# Design review: a nanobody against RaiA

The target was the ribosome-associated translation inhibitor RaiA from Nitrospirales.

Target sequence: MDEQSLDVKIESRNVGMTPRWKAEIGRRTEALQTDTIRIIHARVTLTKNAHHKKGADNAEALVVVTLPRRRTVTARKESKTFEEAIRSAFQAIEHELEKIEEKRLARNAKAIAKKTEKAMLLTAV

Starting nanobody, numbered sequentially along the chain: QVQLQESGGGLVQPGGSLRLSCAASGRSISRMTASWFRQAPGKEREFVATAGWLIEEAFYADSVQGRFTVSRDNAKNTVYLQMNSLKPEDTAVYYCAIDERVSIGKFIRYWGQGTQVTVSS

Structure prediction before any mutation:
């Protein structure tokens, strides 16, 4: 029997971890799961890039999502706040997962059509 | 639509315990993320705890870590918040929130009406 589970690893660098950020990351990660998209693992790294950049956009979120068969989807965004960086990185992940979902639905439709055509040929007089 | 009703609030002495319930109706919440928030008078609403439906680990605000436990009972379509070792600073209206996914990564958040918790000697 398959049990659904999702492993989420959240870490920070050069910035203190805020429980609200952890909860938001968890919530957004769960929202990626659908009937057609299964998420096995997510790793989120929040980094303050103060020693490498000047200016306001130094809050970085790196999101790496792992699907079955060793497929990964990754997004890295920088913003003025970690809240915005998290939102932007997850939006990029969402767009990539939407593409994967569309391809799977198209393949399923094509496979059904091919089976129907084969069945019709086998029953022709 | 999901409708939420919190209950179990009340007046309690410091060090006491309360168990809050958030009963959902209209739709099953078994595949929805559940969260608790609280708001003290004159303050902004703050995060308390989150229970996922897929992620086993619950997440808590630092101020309640080790004292509060969030749980769910999907058969009763209900989320709980067990609050132990209560302190005067825990005094607030407690709100339940449920996130319904409408597409990949997009959700609508439903809020309950809140239940008052008062911790006073």
């Amino acid at each position: 029997m398959d049990e659904q589970s999702l492993d989420v690893k959240i870490e920070s660098r050069n910035v203190g971890m805020t429980p609200r950020w952890k909860a938001e990351i968890g919530r957004r990660t769960e929202a990626l799961q659908t009937d057609t998209i299964r998420i096995i693992h997510a790793r989120v790294t929040l980094t303050k890039n103060a020693h490498h950049k000047k200016g306001a956009d130094n809050a970085e979120a790196l999101v790496v999502v792992t699907l079955p068969r060793r497929r990964t989807v990754t997004a890295r965004k920088e913003s003025k706040t970690f809240e915005e960086a998290i939102r932007s990185a997850f939006q990029a992940i969402e767009h990539e997962l939407e593409k994967i979902e569309e391809k799977r639905l198209a393949r399923n439709a094509k496979a059904i059509a091919k089976k129907t055509e084969k069945a019709m040929l086998l029953t022709a007089v | 639509q999901v409708q939420l009703q919190e209950s179990g609030g009340g007046l309690v002495q410091p060090g006491g315990s309360l168990r809050l319930s958030c009963a959902a109706s209209g739709r099953s919440i078994s595949r929805m993320t559940a969260s608790w928030f609280r708001q003290a008078p004159g303050k902004e609403r703050e995060f308390v705890a989150t229970a996922g439906w897929l992620i086993e680990e619950a997440f808590y605000a630092d101020s309640v870590q080790g004292r509060f436990t969030v749980s769910r009972d999907n058969a009763k379509n209900t989320v709980y918040l067990q609050m132990n070792s209560l302190k005067p600073e825990d005094t607030a209206v407690y709100y339940c929130a449920i996130d319904e996914r409408v597409s990949i990564g997009k959700f609508i958040r439903y809020w309950g009406q809140g239940t008052q918790v008062t911790v006073s000697s």

All structures described here, and every gain, loss or neutral outcome, were computed rather than measured.

## 1. T33Y

With T33Y in the binder's CDR1, the modelled interface improved. Thr33 had hydrogen-bonded to target Glu30. The larger Tyr33 lay along the target helix against Gly26, Arg27 and Glu30 and hydrogen-bonded to the Ala23 backbone. Binder Phe47, Thr50 and Trp53 also gained contacts, and this broader coverage probably outweighed the lost salt bridge between binder Arg31 and target Asp35. The variant became the parent.

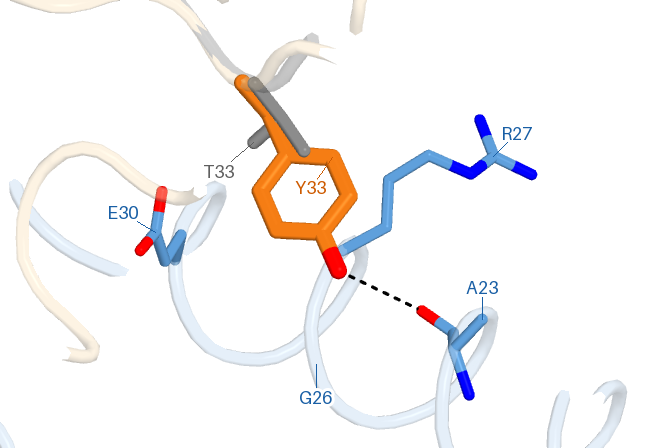
T33Y, with the old side chain in gray, the new one in orange, and target Ala23, Gly26, Arg27 and Glu30 in blue. Dashes in these pictures mark polar contacts in a single prediction; only those that persist from model to model count as bonds in the text.

## 2. S103D and F107W

The CDR3 pair S103D and F107W left the modelled interface essentially unchanged. Trp107 kept the phenylalanine's packing against target Arg27 and Ala31 and extended it to Arg28, while binder Lys106 gained a salt bridge to target Glu98. Ser103 had only grazed target Ala31, whereas Asp103 brought negative charge near target Glu98 and Glu101. Gains and repulsion may have cancelled, and neither substitution was kept.

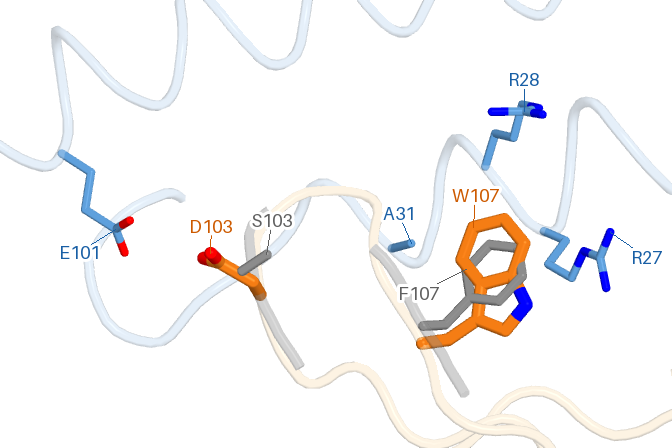
F107W and S103D with target Arg27, Arg28, Ala31 and Glu101.

## 3. Y33L and L54S

Combining Y33L in CDR1 with L54S in CDR2 made the modelled interface deteriorate sharply. The variant could not be placed reliably on the target. In the parent, Leu54 had rested against target Leu6, Glu30 and Gln33, with a main-chain hydrogen bond to Leu6. Serine offers much less nonpolar surface, and Leu33 lacks the tyrosine hydroxyl, so either substitution could have been responsible.

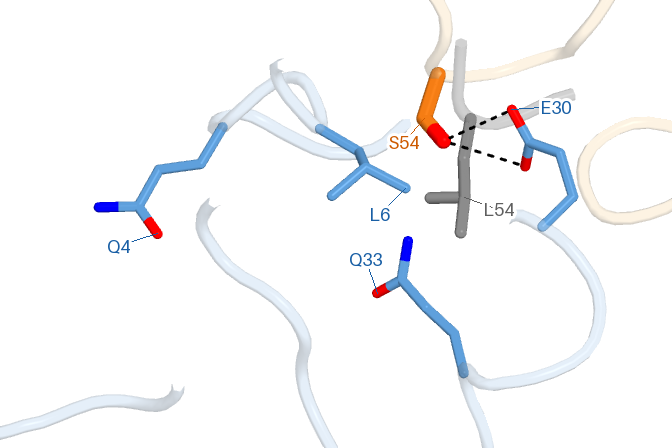
L54S with target Gln4, Leu6, Glu30 and Gln33.

## 4. E56Y

After E56Y in CDR2, the modelled interface deteriorated severely. Glu56 had lain against Ser5 in the target's N-terminal loop, but no dependable binding arrangement emerged for Tyr56. A bulky ring may suit this polar site poorly, although so modest a contact did not explain so large a loss.

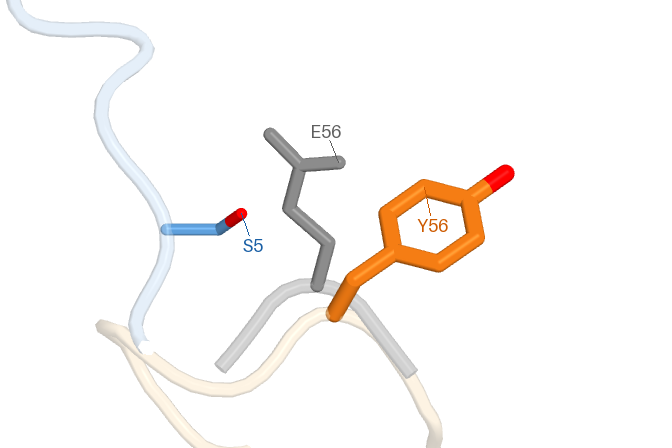
E56Y beside target Ser5.

## 5. F107Y

The CDR3 substitution F107Y caused a large deterioration of the modelled interface. Phe107 had covered target Arg27 and Ala31, while the variant's placement was too uncertain to assign contacts. Tyrosine adds only a hydroxyl, which may have lacked room or a hydrogen-bond partner here. The parent still carried T33Y alone.

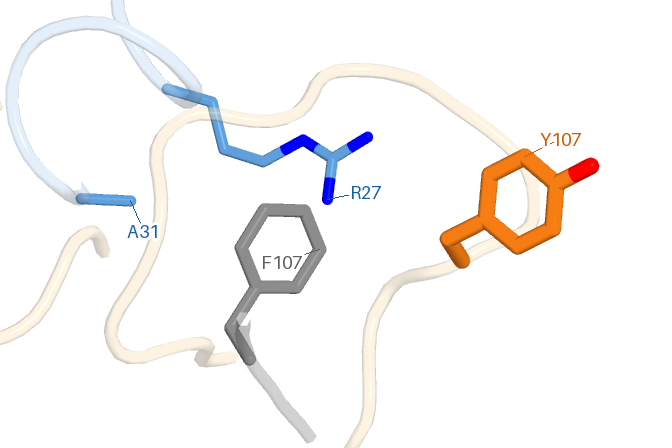
F107Y with target Arg27 and Ala31, the variant laid onto the parent's pose.

## 6. I104Y

The CDR3 substitution I104Y improved the modelled interface. Ile104 had sat against target Leu32, Thr34, Glu94, Leu97, Glu98 and Glu101. Tyr104 retained these contacts except Glu101 and added a hydrogen bond to the Leu32 backbone, suggesting that the site suited a broad ring with a polar tip.

Nearby, binder Arg101 moved its hydrogen bond from the backbone of target Gln33 to that of Ala31 and left Thr34. Binder Gly105 lost its main-chain bond to target Ala31. The new parent carried T33Y and I104Y.

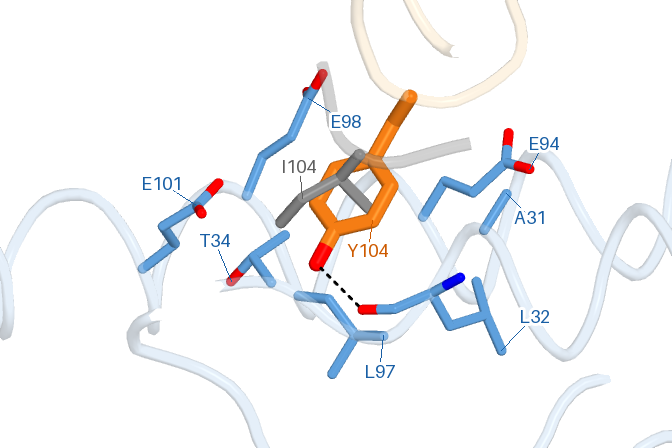
I104Y among target Leu32, Thr34, Glu94, Leu97, Glu98 and Glu101.

## 7. E56Y

When E56Y was made in the Tyr104 parent, the modelled interface again deteriorated greatly. Here Glu56 had only brushed target Ser5, and Tyr56 made no consistent contact with the target. Direct contacts did not account for the result, but its recurrence in a second background strengthened the case against tyrosine at this position.

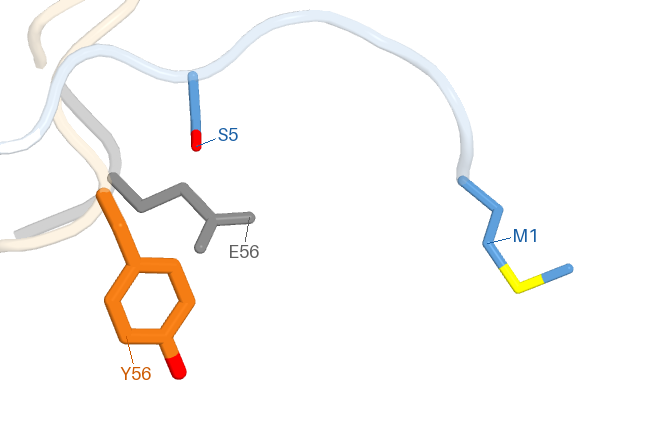
E56Y with target Met1 and Ser5.

## 8. Y33E and Y104R

With Y33E in CDR1 and Y104R in CDR3, the modelled interface deteriorated markedly. Glu33 formed a salt bridge to target Arg27 in place of the tyrosine's packing and its bonds to the helix backbone. Arg104 kept the hydrogen bond to target Leu32 and paired with Glu101, but no longer reached Leu97 or Glu98.

The binder shifted, giving its Leu54 new contacts while its Phe47 and Thr50 left target Ala23. The new salt bridges apparently could not make up for what was lost, though the two substitutions' effects could not be separated.

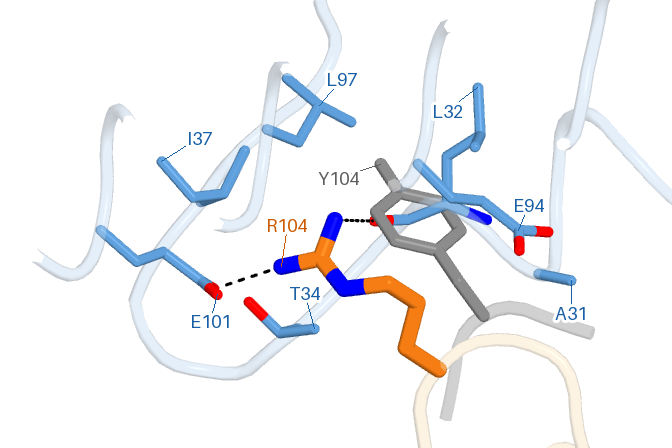
Y104R with target Leu32, Thr34, Glu94, Leu97 and Glu101, the parent laid onto the variant's pose.

## 9. Y33Q

The single CDR1 substitution Y33Q brought a steep deterioration in the modelled interface. In this parent, Tyr33 had hydrogen-bonded to the backbone of target Ala23 and Arg27 while lying against the helix. The variant had no trustworthy pose. Glutamine can also form hydrogen bonds, so polarity alone seemed insufficient here.

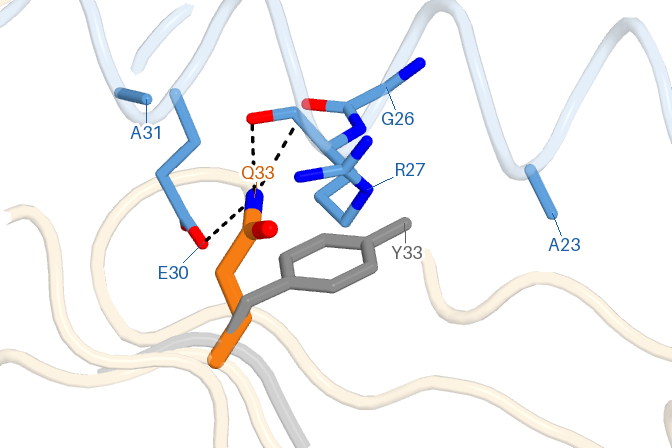
Y33Q with target Ala23, Gly26, Arg27, Glu30 and Ala31.

## 10. F59V and G105S

F59V in CDR2 was paired with G105S in CDR3, and the modelled interface deteriorated substantially. Phe59 had contacted target Ile10 and Lys22. The shorter Val59 kept Lys22 but touched Pro19 instead of Ile10. Ser105, like the glycine, only skimmed target Glu94. The binder moved, and its Asp99 lost a salt bridge to target Arg27. Reduced aromatic reach or the loss of glycine's backbone freedom could each have contributed.

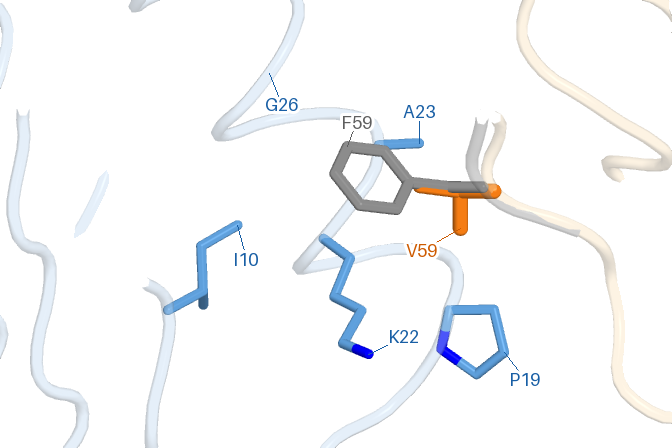
F59V with target Ile10, Pro19, Lys22, Ala23 and Gly26.

## 11. Y33M

With Y33M in CDR1, the modelled interface deteriorated heavily. No reliable complex was obtained, so the methionine's contacts were unknown. Its flexible, nonpolar chain could not have reproduced the tyrosine's hydrogen bonds to target Ala23 and Arg27, suggesting that hydrophobic bulk was not enough either.

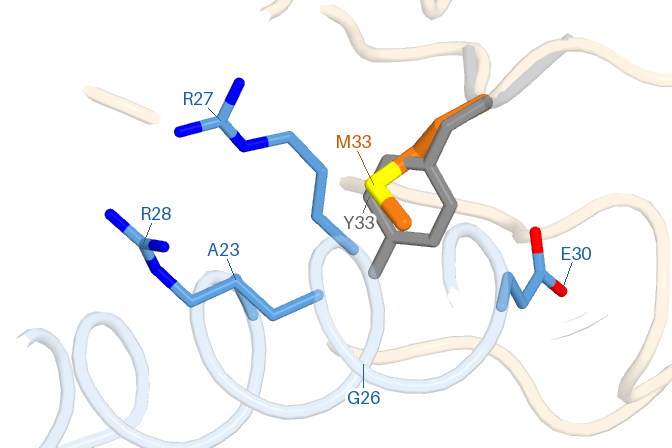
Y33M with target Ala23, Gly26, Arg27, Arg28 and Glu30, the variant laid onto the parent's pose.

## 12. Y33T and E57Q

Together, the CDR1 reversion Y33T and the CDR2 substitution E57Q improved the modelled interface. Thr33 gave up the tyrosine's bonds to the helix backbone, but touched target Arg27 and recovered its hydrogen bond to Glu30. Glu57 had made no lasting contact, and Gln57 only grazed target Val8. Binder Thr50 left target Ala23, and binder Trp53 lost a hydrogen bond to target Glu30.

These contacts did not explain the gain. Removing a negative charge at position 57 may have helped, since threonine had earlier fared worse than tyrosine, but E57Q was never tested alone. Both substitutions passed into the parent.

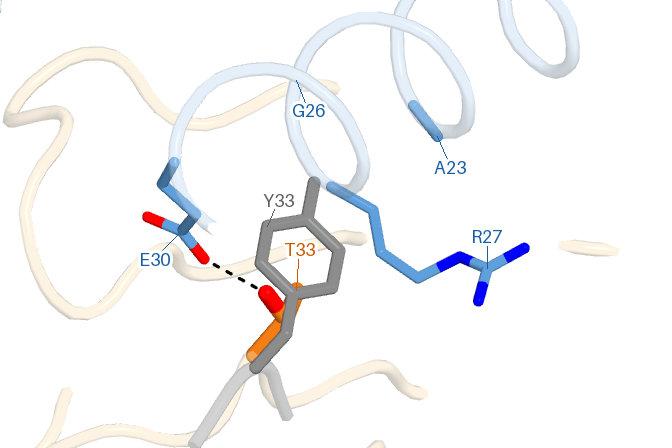
Y33T with target Ala23, Gly26, Arg27 and Glu30.

## 13. D99Y

Following D99Y in CDR3, the modelled interface deteriorated. Both aspartate and tyrosine lay against target Arg27, but only aspartate complemented its charge, a plausible reason for the difference. Binder Glu56 also lost its hydrogen bond to target Ser5. A regained bond between binder Trp53 and target Glu30 did not compensate, nor did the separation of binder Arg109 from the like-charged target Arg27.

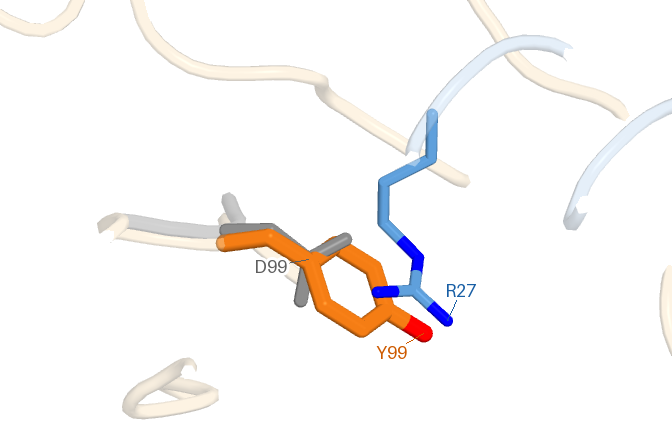
D99Y beside target Arg27.

## 14. T33P

The CDR1 substitution T33P made the modelled interface deteriorate sharply. Pro33 still touched target Arg27 but could not supply the threonine's hydrogen bond to Glu30. Proline also restricts the backbone and removes an amide hydrogen, so strain in the binder may have added to the cost.

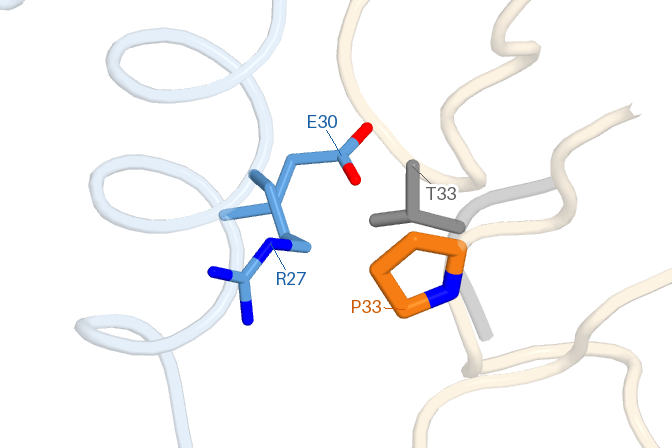
T33P with target Arg27 and Glu30.

## 15. D99Y and F107Q

When D99Y and F107Q were combined in CDR3, the modelled interface deteriorated severely. Tyr99 stayed against target Arg27, as the aspartate had. Gln107 touched and hydrogen-bonded to that arginine but lost the phenylalanine's contact with target Ala31. The decline exceeded that of D99Y alone, suggesting that the new hydrogen bond was a poor exchange for the ring.

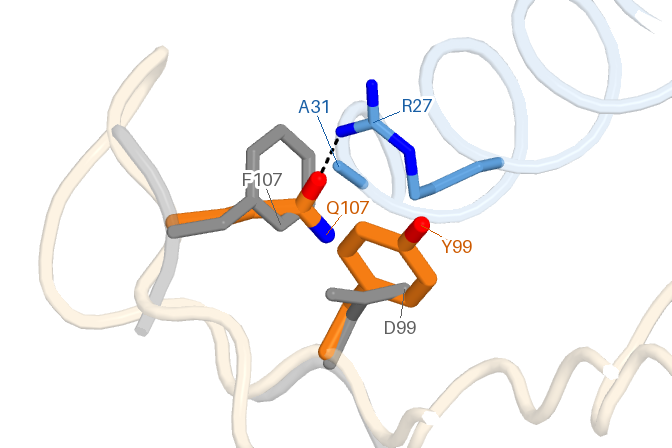
F107Q and D99Y with target Arg27 and Ala31.

## 16. W53Y and Y104L

W53Y in CDR2 and Y104L in CDR3 together led the modelled interface to deteriorate. Tyr53 preserved the tryptophan's packing and main-chain bond with target Glu30, and added a bond to that residue's backbone. Leu104 kept only target Glu94, losing Leu32, Thr34, Leu97 and Glu98. This made position 104 the likelier cause, although neither substitution was isolated and binder Glu56 and Asp62 lost contacts too.

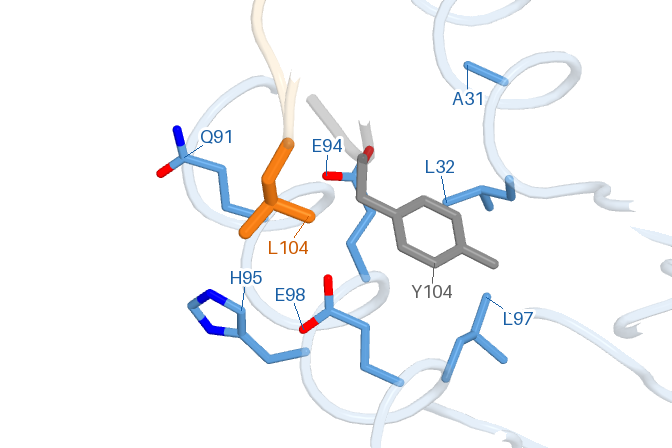
Y104L with target Ala31, Leu32, Glu94, Leu97 and Glu98.

## 17. F107E

With F107E in CDR3, the modelled interface deteriorated. Glu107 made a salt bridge to target Arg27 in place of the ring's packing against Arg27 and Ala31, and binder Glu56 lost its hydrogen bond to target Ser5. Covering this part of the helix appeared to be worth more than pairing with its charge.

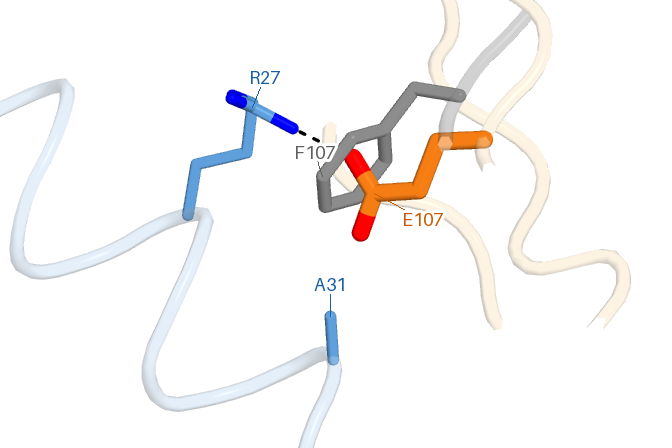
F107E with target Arg27 and Ala31.

## 18. E56D

After E56D in CDR2, the modelled interface held about steady. Asp56 retained the glutamate's packing and hydrogen bond with target Ser5, so the shorter acid seemed to serve equally well. Binder Thr50 gained contact with target Ala23, and binder Gln57 bonded to the backbone of target Val8, without a clear benefit. The parent was retained.

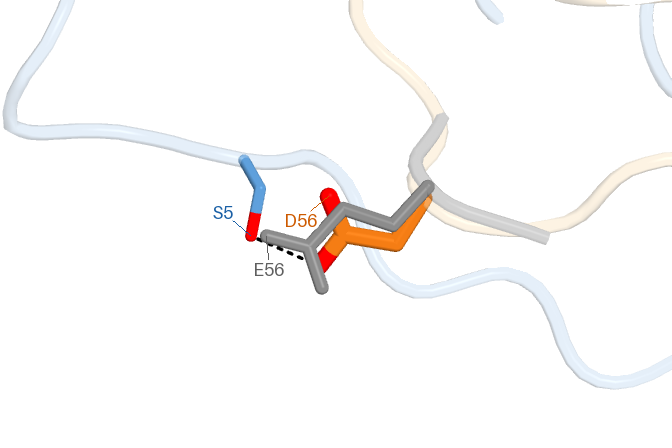
E56D beside target Ser5.

## The resulting design

The best design was variant 12: QVQLQESGGGLVQPGGSLRLSCAASGRSISRMTASWFRQAPGKEREFVATAGWLIEQAFYADSVQGRFTVSRDNAKNTVYLQMNSLKPEDTAVYYCAIDERVSYGKFIRYWGQGTQVTVSS

It differed from the start by E57Q and I104Y, position 33 having returned to threonine. Its modelled interface was greatly improved over the starting one, although the predicted interface carried only moderate confidence.

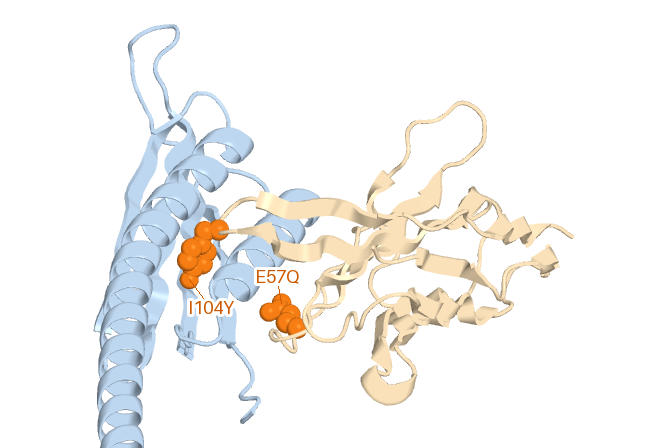
The whole final complex, with the target in pale blue, the binder in pale orange, and the E57Q and I104Y side chains as orange spheres.

## What this target wants from a binder

The predictions favored a binder that covered the target helix from Ala23 to Leu32, with CDR3 reaching across to Glu94, Leu97 and Glu98. Tyrosine did best at binder position 104, probably because it combined broad packing with a hydrogen bond to the target Leu32 backbone. Around target Arg27, they favored binder Asp99 and Phe107. Tryptophan at 107 was tolerated alongside S103D, whereas tyrosine, glutamate and, with D99Y, glutamine were not.

At binder position 33, the predictions accepted threonine or tyrosine, each offering a hydroxyl to the helix. Glutamine, methionine and proline were strongly disfavored, as were paired substitutions that included leucine or glutamate there.

In CDR2, the best model held target Glu30 through the backbone of Trp53, Leu54 and Ile55. Their nonpolar side chains and that of Phe59 supplied packing, though none was substituted alone. The predictions favored either acid over tyrosine at 56, and supported Gln57 only in combination with Thr33. Overall, they argued against trading aromatic packing for a salt bridge or hydrogen bond, even beside a charged target residue.